Side-chain substitutions in a minibinder against a SET domain methyltransferase

A helical binder at this site faces mixed chemistry. The surface offers acidic side chains, exposed backbone groups, aromatic rings and leucines, much of it on loops. Polar groups need partners to replace the water they lose, while nonpolar groups need a close fit. The target is a SET domain-containing protein-lysine N-methyltransferase from Alphaproteobacteria.

Target sequence: MLLVKTYVDSSAIEGVGVFAAEPITKGTKVWRFEPGLDRLLSEDDIAHWPDAARDFLGRYAFVNDERPGIFVLDGDHGRFMNHADTPNTDYADPAAGYATRDIAAGEELTCDYGQFYASHDFLPSLTGQFGSKKD

The starting minibinder, 91 residues long: QSGHKSFQKQRFKLKKLVKQTKKVLKMPLSVEQLEQVIKEIAENLEKFFEEVAKDPSLEGFLNDPEIQALIAEIRELKEQLEERLEELKKQ

Computed backbone of the complex, before any changes:
């Protein structure tokens, strides 16, 4: 759930983006998970969904590395947030986002998608045999 | 077409597979471990191509020069692991 006023518009980065409706001060908490608004969906929850709904989820949800096989779908504008290599938000805790600098009204909010997929292991056999450290 | 998060997610996943495969090249692995890792790399590439083929918003994704370079790098790294496997089998 976004904790600041935002709007969605065409993005210079990709497609639709999330924009600050008002100035945001450095260190402001801008996002947290809200169980009454944001969704946690398992593979079982979506197994029989029509292709259009599964495609939507695949496009806008992210995987929580602490819960493999669980999709997180933001219930608000947060689902449209674009990636930047030098973002203006920080999700060192994937459950809470903070502004890394002052953000002007009309500026696009961006995050590092790598903060949500950092622990994902495409080569699981080695993690199970040699160690539990992130690669 | 490329206005959706699917493009950025698939690009990131591909970058992470490259990074993990580079780490594997530096690890002391047995014959059995190398065989399993090479299989997992191949399976991840197959799954990646299937996901891209099924997503209309990823039209043209595979024609992107950065994406082509990442795929080529994974294939080259996999070949280096295969060569290492063959060397170990001769010992």
């Amino acid at each position: 759930m976004l904790l600041v006023k935002t709007y969605v518009d065409s993005s210079a980065i990709e497609g639709v983006g999330v924009f600050a409706a008002e100035p945001i001060t450095k260190g402001t908490k801008v996002w947290r998970f809200e169980p009454g608004l944001d969704r946690l969906l398992s593979e079982d929850d979506i197994a029989h969904w029509p292709d259009a709904a599964r495609d939507f989820l695949g496009r806008y949800a992210f995987v929580n590395d602490e819960r493999p096989g669980i999709f997180v779908l933001d219930g608000d504008h947060g689902r449209f947030m674009n990636h930047a290599d030098t973002p203006n938000t920080d999700y060192a805790d994937p459950a809470a986002g903070y502004a890394t600098r002052d953000i002007a009204a009309g500026e696009e909010l961006t995050c590092d998608y790598g903060q949500f997929y950092a622990s994902h292991d495409f080569l699981p056999s080695l993690t199970g045999q040699f160690g539990s450290k992130k690669d | 077409q490329s206005g959706h998060k699917s493009f950025q997610k698939q690009r990131f996943k591909l970058k992470k597979l490259v990074k993990q495969t580079k780490k594997v090249l530096k690890m002391p692995l047995s014959v059995e471990q190398l065989e399993q890792v090479i299989k997992e790399i191949a399976e991840n590439l197959e799954k990646f191509f299937e996901e891209v083929a099924k997503d209309p918003s990823l039209e043209g994704f595979l024609n992107d020069p950065e994406i082509q370079a990442l795929i080529a790098e994974i294939r080259e790294l996999k070949e280096q692991l295969e060569e290492r496997l063959e060397e170990l089998k001769k010992q």

All structures and changes in binding here are computed, and none is measured. The first two binder helices and the loop between them supply most of the interface. Each candidate is made from the current lead and compared with it, beginning with the starting design.

The first candidate is Glu40Asp. Glu40, on binder helix 2, lies against target Leu123, Pro124 and Ser125 and hydrogen-bonds to the serine's side chain and backbone. With Glu40Asp, predicted binding comes out about equal to that of the current lead, which stays. Aspartate keeps the charge on a shorter arm, but the pose is too uncertain to say whether it keeps the bonds.

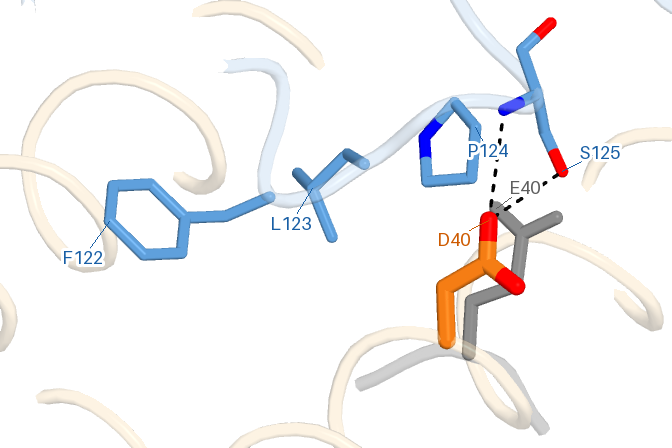
Glu40Asp beside target Phe122, Leu123, Pro124 and Ser125, with the old side chain gray, the new one orange and target residues blue. Dashes in these pictures mark polar contacts in a single prediction; the description keeps to bonds found in a majority of the models.

Lys9Asp changes a helix 1 residue that hydrogen-bonds to the backbone of target Gly58 and Ala61. For Lys9Asp, predicted binding to the target is lower, and the substitution is dropped. No reliable pose emerges. Aspartate is short and cannot donate hydrogen bonds to backbone carbonyls, which probably accounts for the loss.

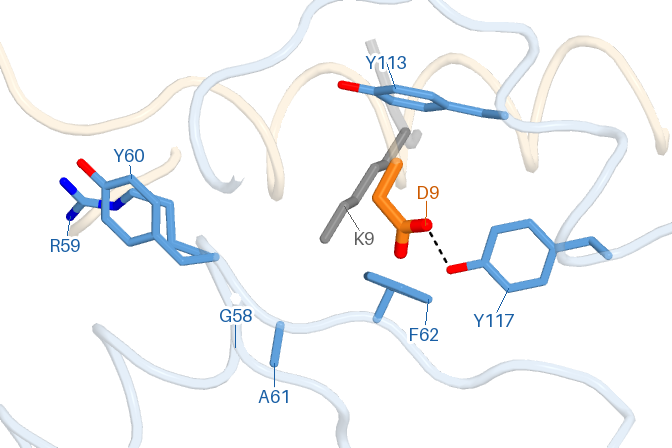
Lys9Asp with target Gly58, Arg59, Tyr60 and Ala61.

Lys5Glu reverses a charge one turn earlier. Binder Lys5 rests against target Tyr60 and Phe80 and hydrogen-bonds to Asn82 and the Val16 backbone. For this binder, Lys5Glu is predicted to hinder binding, so the lysine stays. The complex is poorly defined, but a carboxylate seems ill suited to a site with aromatic walls and target Glu14 nearby.

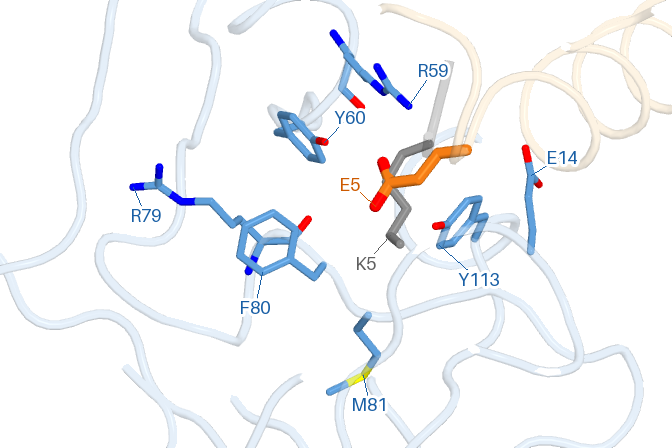
Lys5Glu with target Glu14, Tyr60, Phe80 and Tyr113.

Thr21Val and Gln36Tyr come together. Binder Thr21 only grazes target Leu123, and Gln36 is similarly peripheral to Ser125. With this pair, modelled binding comes out weaker than for the current lead, and neither is kept. Both make the surface less polar, but without a dependable pose or separate variants the cause remains open.

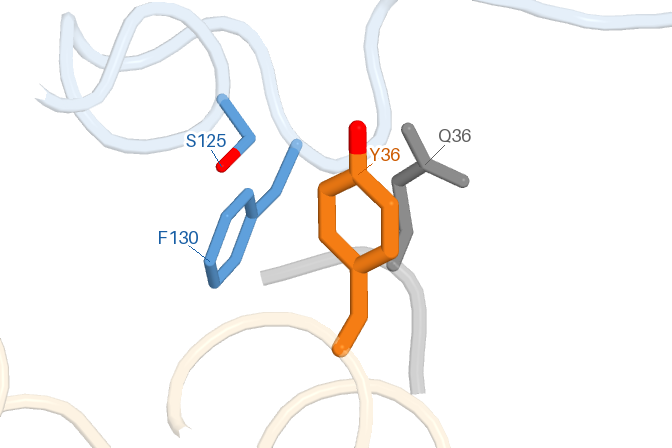
Gln36Tyr near target Ser125 and Phe130.

His4Ser and Phe12Ala both shrink a side chain. Binder His4 brushes target Glu14, Arg59 and Tyr60, while Phe12 sits against Gly114 and Tyr117. For this pair, predicted binding is higher, and the candidate becomes the current lead. Ser4 stays near target Glu14, and Ala12 nestles against Tyr113 and Tyr117. Binder Lys5 gains a salt bridge to Glu14 and Val37 reaches Leu123, while Gln8 gives up its contacts with Glu14 and Asn82. Less bulk may let helix 1 seat better, though the credit cannot be divided.

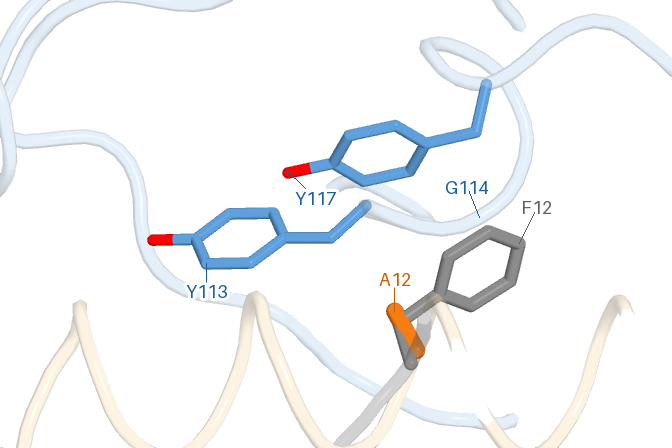
Phe12Ala against target Tyr113, Gly114 and Tyr117.

Next are Lys13Asn, Lys15Ala and Glu40Lys. Binder Lys13 leans on target Tyr117 and Phe122, Lys15 has no regular partner, and Glu40 holds Ser125. For this binder, the trio is predicted to hinder binding severely and is discarded. No trustworthy pose results. Losing the hydrogen-bond acceptor at position 40 is a plausible cause, but the other substitutions may contribute.

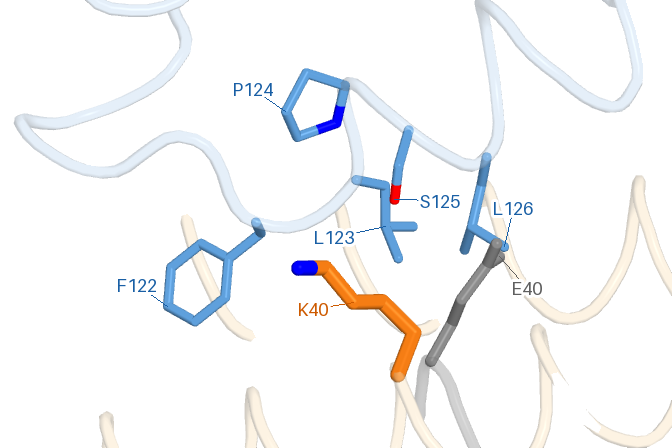
Glu40Lys beside target Leu123, Pro124 and Ser125.

Gln8Ser shortens a binder residue lying against target His83 and Tyr113. With Gln8Ser, computed binding comes out weaker, and the current lead stands. Serine keeps both neighbors and adds a hydrogen bond to target Glu14. Binder Lys5, however, loses its salt bridge to that glutamate while gaining a bond to the Phe80 backbone. The new bonds may be poor compensation for the ion pair.

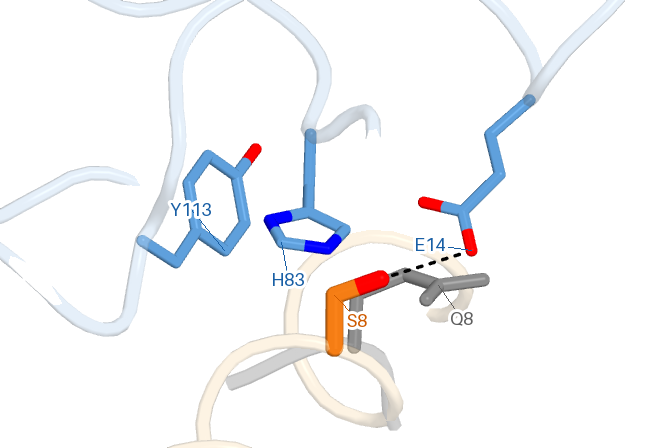
Gln8Ser with target Glu14, His83 and Tyr113.

Lys5Gln removes the charge from the binder lysine, which now pairs with target Glu14 as well as contacting Val16, Tyr60, Phe80 and Asn82. For Lys5Gln, predicted binding is much lower, and it is not kept. The pose is unresolved. Glutamine can still donate hydrogen bonds, so this result and Lys5Glu together suggest that the site needs the positive charge, perhaps along with lysine's reach.

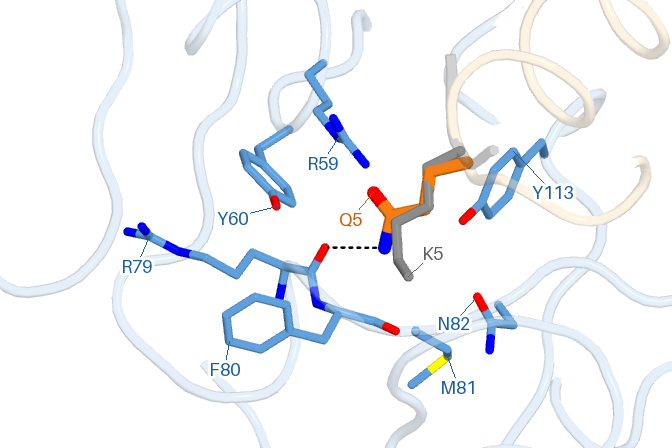
Lys5Gln with target Tyr60, Phe80, Asn82 and Tyr113.

Lys5Asn, Gln8Leu and Arg11Leu alter one face of helix 1. Binder Lys5 has the same partners as before, Gln8 contacts target His83 and Tyr113, and Arg11 skims His83 and Asp85. For this binder, the combination is expected to hinder binding greatly and is set aside. There is no credible pose to inspect. Losing Lys5 could be enough, so little can be concluded about the leucines.

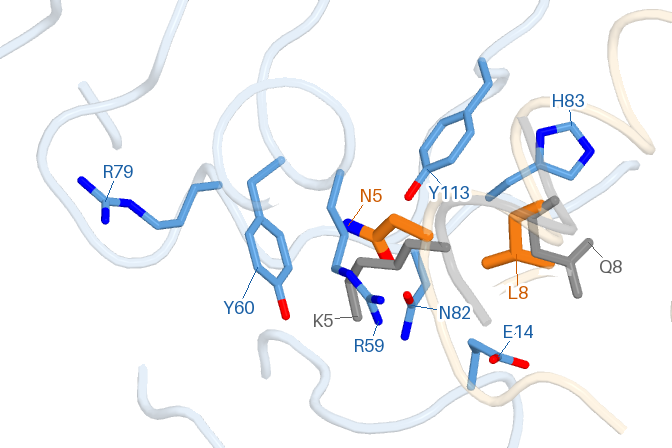
Lys5Asn and Gln8Leu near target Glu14, Tyr60, Asn82, His83 and Tyr113.

Met27Gly strips a binder loop side chain that covers target Leu126 and Phe130. With Met27Gly, predicted binding comes out about equal, and the current lead keeps its methionine. Glycine makes no lasting contact. Binder Lys9 picks up target Tyr117 and Phe48 picks up Phe122, while Lys16 and Gln20 lose packing against Phe122 and Val37 leaves Leu123. The methionine's contribution seems either small or offset by this rearrangement.

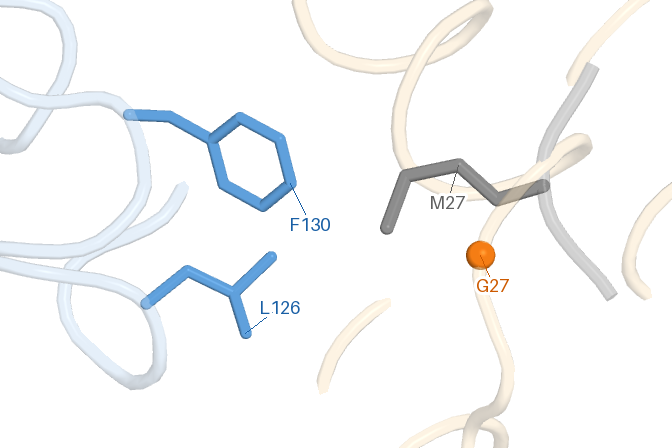
Met27Gly near target Leu126 and Phe130.

Val24Ala trims a helix 1 residue that touches target Leu126. For Val24Ala, modelled binding is higher, making this the current lead. Alanine still meets Leu126, while binder Lys16 loses its packing against target Ala118 and Val37 against Leu123. No new contact explains the gain, although a methyl group may fit more easily and alanine favors a helix more than valine does.

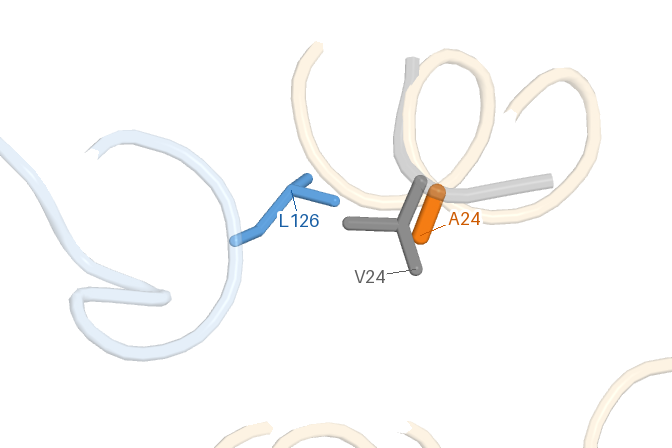
Val24Ala beside target Leu126, with the old binder laid onto the new pose.

Lys13Pro replaces the binder lysine resting on target Tyr117 and Phe122. For this binder, Lys13Pro is predicted to hinder binding severely and is dropped. Proline touches both rings, binder Lys16 gains a bond to the target His120 backbone, and Leu17 reaches Phe122, while Ala12 loses Tyr113. These shifts hardly explain so large a loss. Proline lacks a backbone NH and may strain the helix in this particular sequence.

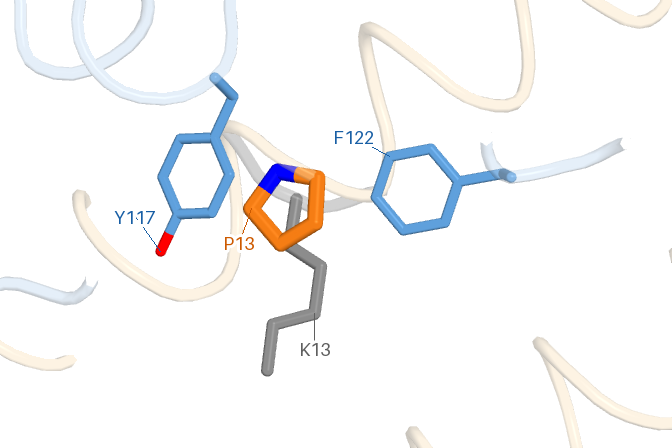
Lys13Pro against target Tyr117 and Phe122.

Gly3Asn, Lys13Pro and Lys16Met follow as a set. Binder Gly3 is at the fringe of target Glu14. Both lysines contact Tyr117 and Phe122, and Lys16 also hydrogen-bonds to the backbone of Tyr117 and Ala118. With this set, predicted binding comes out stronger, and all three enter the current lead. Asn3 grazes target Ile13 and Glu14, Pro13 and Met16 lie against the aromatic pair, and binder Gln20 gains a bond to the Leu123 backbone. Proline and methionine may form a nonpolar patch that suits those rings. Since proline alone fares badly, its effect apparently depends on Met16, Asn3 or both.

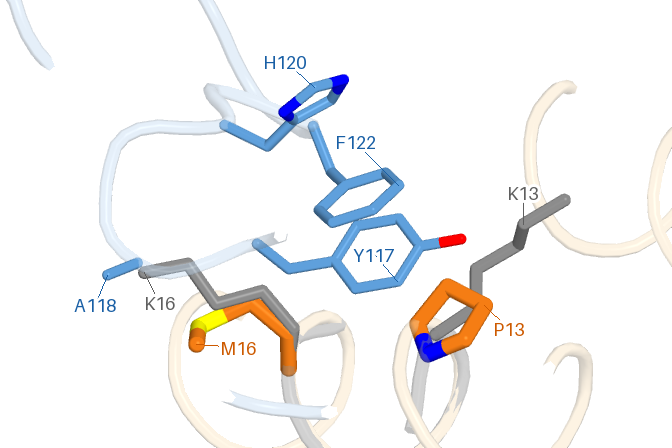
Lys16Met and Lys13Pro with target Tyr117, Ala118, His120 and Phe122.

Leu29Glu, Gln36Phe and Glu40Ala come next. Binder Leu29 contacts target Leu126, Gln36 is just within reach of Ser125, and Glu40 hydrogen-bonds to that serine. For this trio, computed binding is much lower, and the current lead is unchanged. Phe36 finds target Pro124 and Gln129, but Glu29 has no steady partner and Ala40 only brushes Leu123. Binder Ala24 also loses Leu126, and Val37 loses Ser125. The new ring probably cannot repay the lost hydrogen bonds and nonpolar cover.

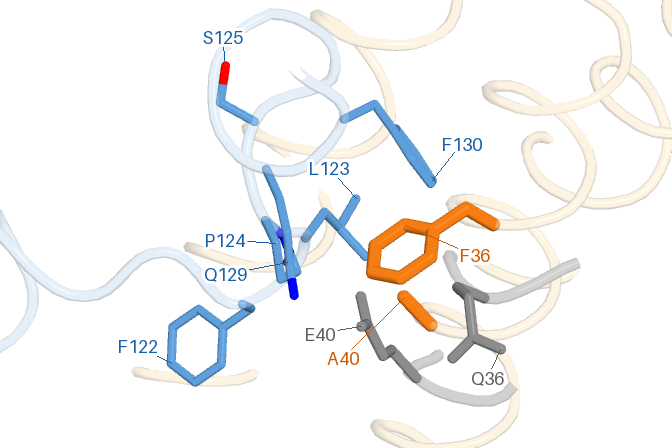
Glu40Ala and Gln36Phe near target Leu123, Pro124, Ser125 and Gln129.

Glu79Lys reverses a charge on binder helix 3, at a position with no persistent target contact. For this binder, Glu79Lys is predicted to hinder binding and is not kept. The lysine also stays clear of the target, and binder Val37 loses its contact with Ser125. The contacts offer little explanation, though an effect on the binder's own fold or net charge is possible.

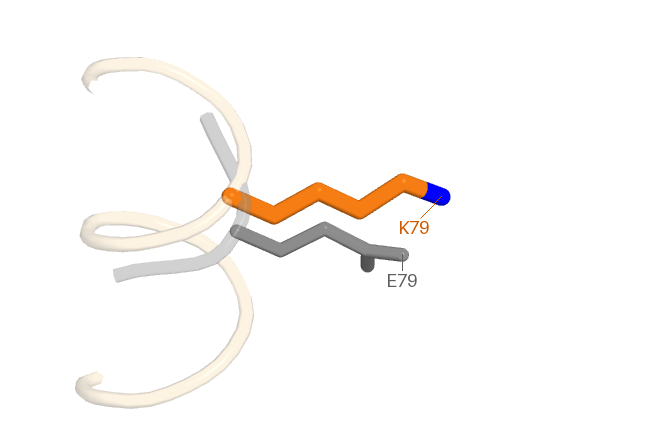
Glu79Lys, with no target residue close enough to be drawn.

Another candidate combines Lys9Arg, Leu29Ala and Glu40Asp. Binder Lys9 now bonds to the backbone of target Arg59, Tyr60 and Ala61 and lies along Arg59 and Tyr113. Leu29 covers Leu126, and Glu40 holds Ser125. With these substitutions, predicted binding comes out far weaker, and none is kept. Arg9 misses the Tyr60 backbone bond, Ala29 loses Leu126, and Asp40 bonds to the Ser125 side chain but no longer to its backbone. Binder Ser6, Gln33 and Gln36 gain contacts, while Leu17 and Gln20 lose contacts with target Leu123 and Ala24 leaves Leu126. Glu40Asp alone looked neutral in the starting design, which points tentatively to the other two.

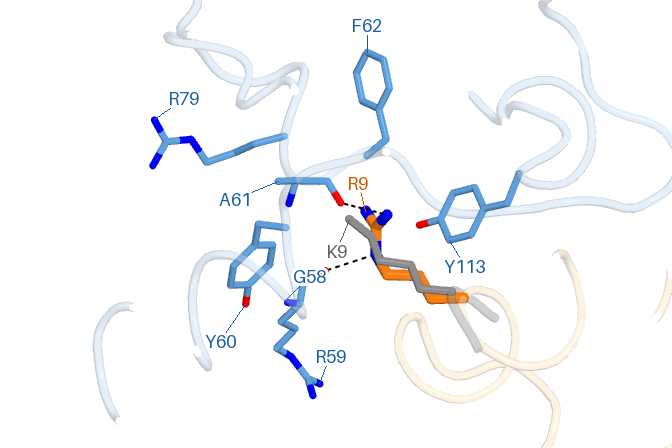
Lys9Arg with target Arg59, Tyr60, Ala61 and Tyr113.

Thr21Ile enlarges the binder residue at the edge of target Leu123. For Thr21Ile, modelled binding is lower, so threonine stays. Isoleucine still only grazes the leucine. Binder Leu17 gains target Phe122 and Val37 gains Leu123, but Ile41 loses Leu123, Val37 loses Ser125, and the salt bridge from binder Arg11 to target Asp85 disappears. The substitution seems to disturb its neighbors without adding useful contact of its own.

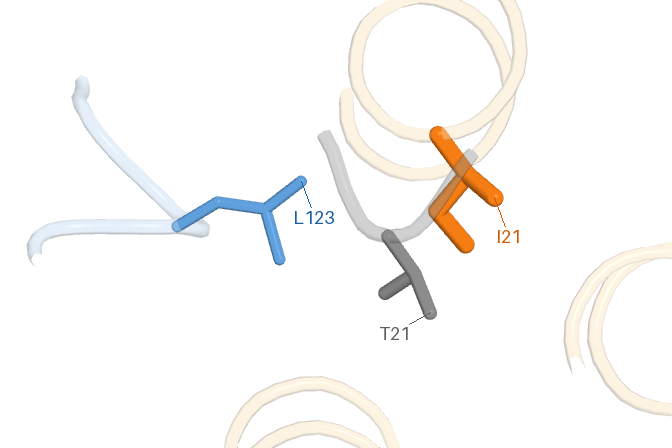
Thr21Ile beside target Leu123.

Thr21Ile is then paired with Gln68Lys. Binder Thr21 borders target Leu123, while Gln68 on helix 3 has no regular target partner. For this binder, the pair is predicted to hinder binding and is dropped. Neither new side chain adds a firm contact. Binder Asn3 and Gln8 gain hydrogen bonds, but Ser4 slips from target Glu14, Leu17 leaves Leu123, and Arg11 again loses Asp85. Thr21Ile may be sufficient to explain the result.

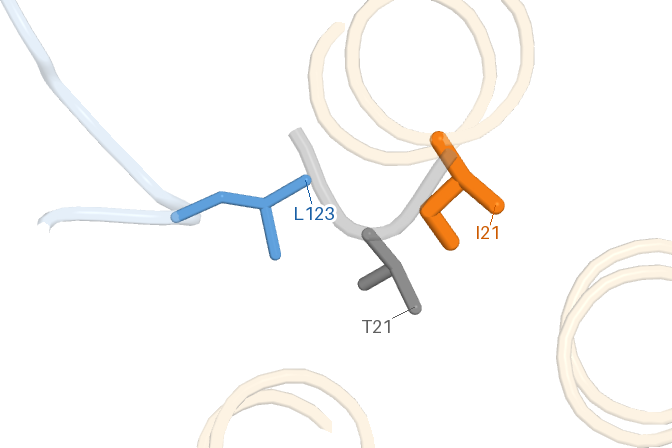
Thr21Ile, from the candidate also carrying Gln68Lys, near target Leu123.

Ser6Ala and Lys54Arg are both conservative. Binder Ser6 lightly touches target Arg59, and Lys54 makes no stable contact. With this pair, predicted binding comes out weaker, and the current lead stands. Neither new residue engages the target, while binder Leu17, Ala24 and Val37 lose Leu123, Leu126 and Ser125, respectively. The local chemistry does not explain these distant losses.

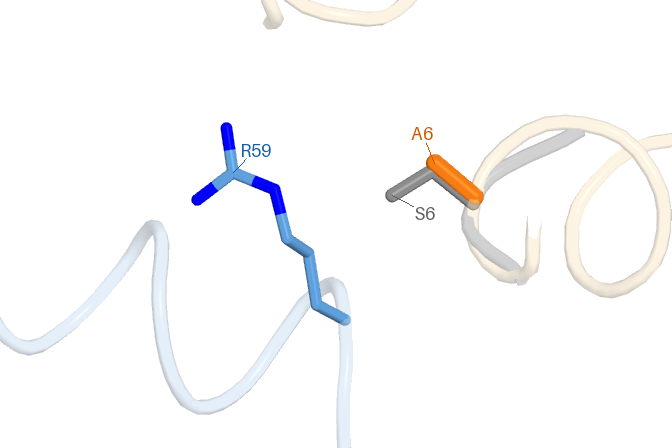
Ser6Ala near target Arg59.

The best design overall carries Gly3Asn, His4Ser, Phe12Ala, Lys13Pro, Lys16Met and Val24Ala. It is predicted to bind far better than the starting design, and its interface is modelled with confidence.

Final sequence: QSNSKSFQKQRAPLKMLVKQTKKALKMPLSVEQLEQVIKEIAENLEKFFEEVAKDPSLEGFLNDPEIQALIAEIRELKEQLEERLEELKKQ

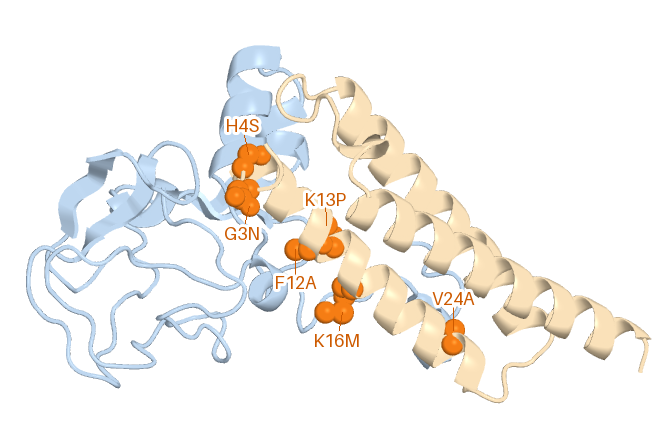
The final complex, with the target pale blue, the binder pale orange and side chains that differ from the start as orange spheres.

At the start of helix 1, the predictions favor long, positively charged side chains. Binder Lys5 has the clearest support, pairing with target Glu14, lying against Tyr60 and Phe80, and bonding to Asn82 and the Val16 backbone. Lys9 supplies hydrogen bonds to the target backbone from Arg59 to Ala61. Nearby, binder Gln8 is preferred to serine against His83 and Tyr113, and Arg11 pairs with Asp85.

Along target Tyr113, Tyr117 and Phe122, the predictions favor nonpolar binder residues: Ala12, introduced with Ser4, and Pro13 with Met16, introduced with Asn3. The target segment from His120 to Leu126 takes hydrogen bonds from binder Gln20, Asn44 and an acidic residue at position 40. Its leucines are covered by binder Leu17, a small Ala24, Leu29, Val37 and Ile41, while Met27 appears dispensable.

The predictions argue against neutral or acidic replacements for binder Lys5, aspartate at position 9, isoleucine at position 21, and Pro13 without its companion substitutions. Combinations that remove Leu29 or the acid at position 40 also fare poorly, and even substitutions away from the interface can lower predicted binding.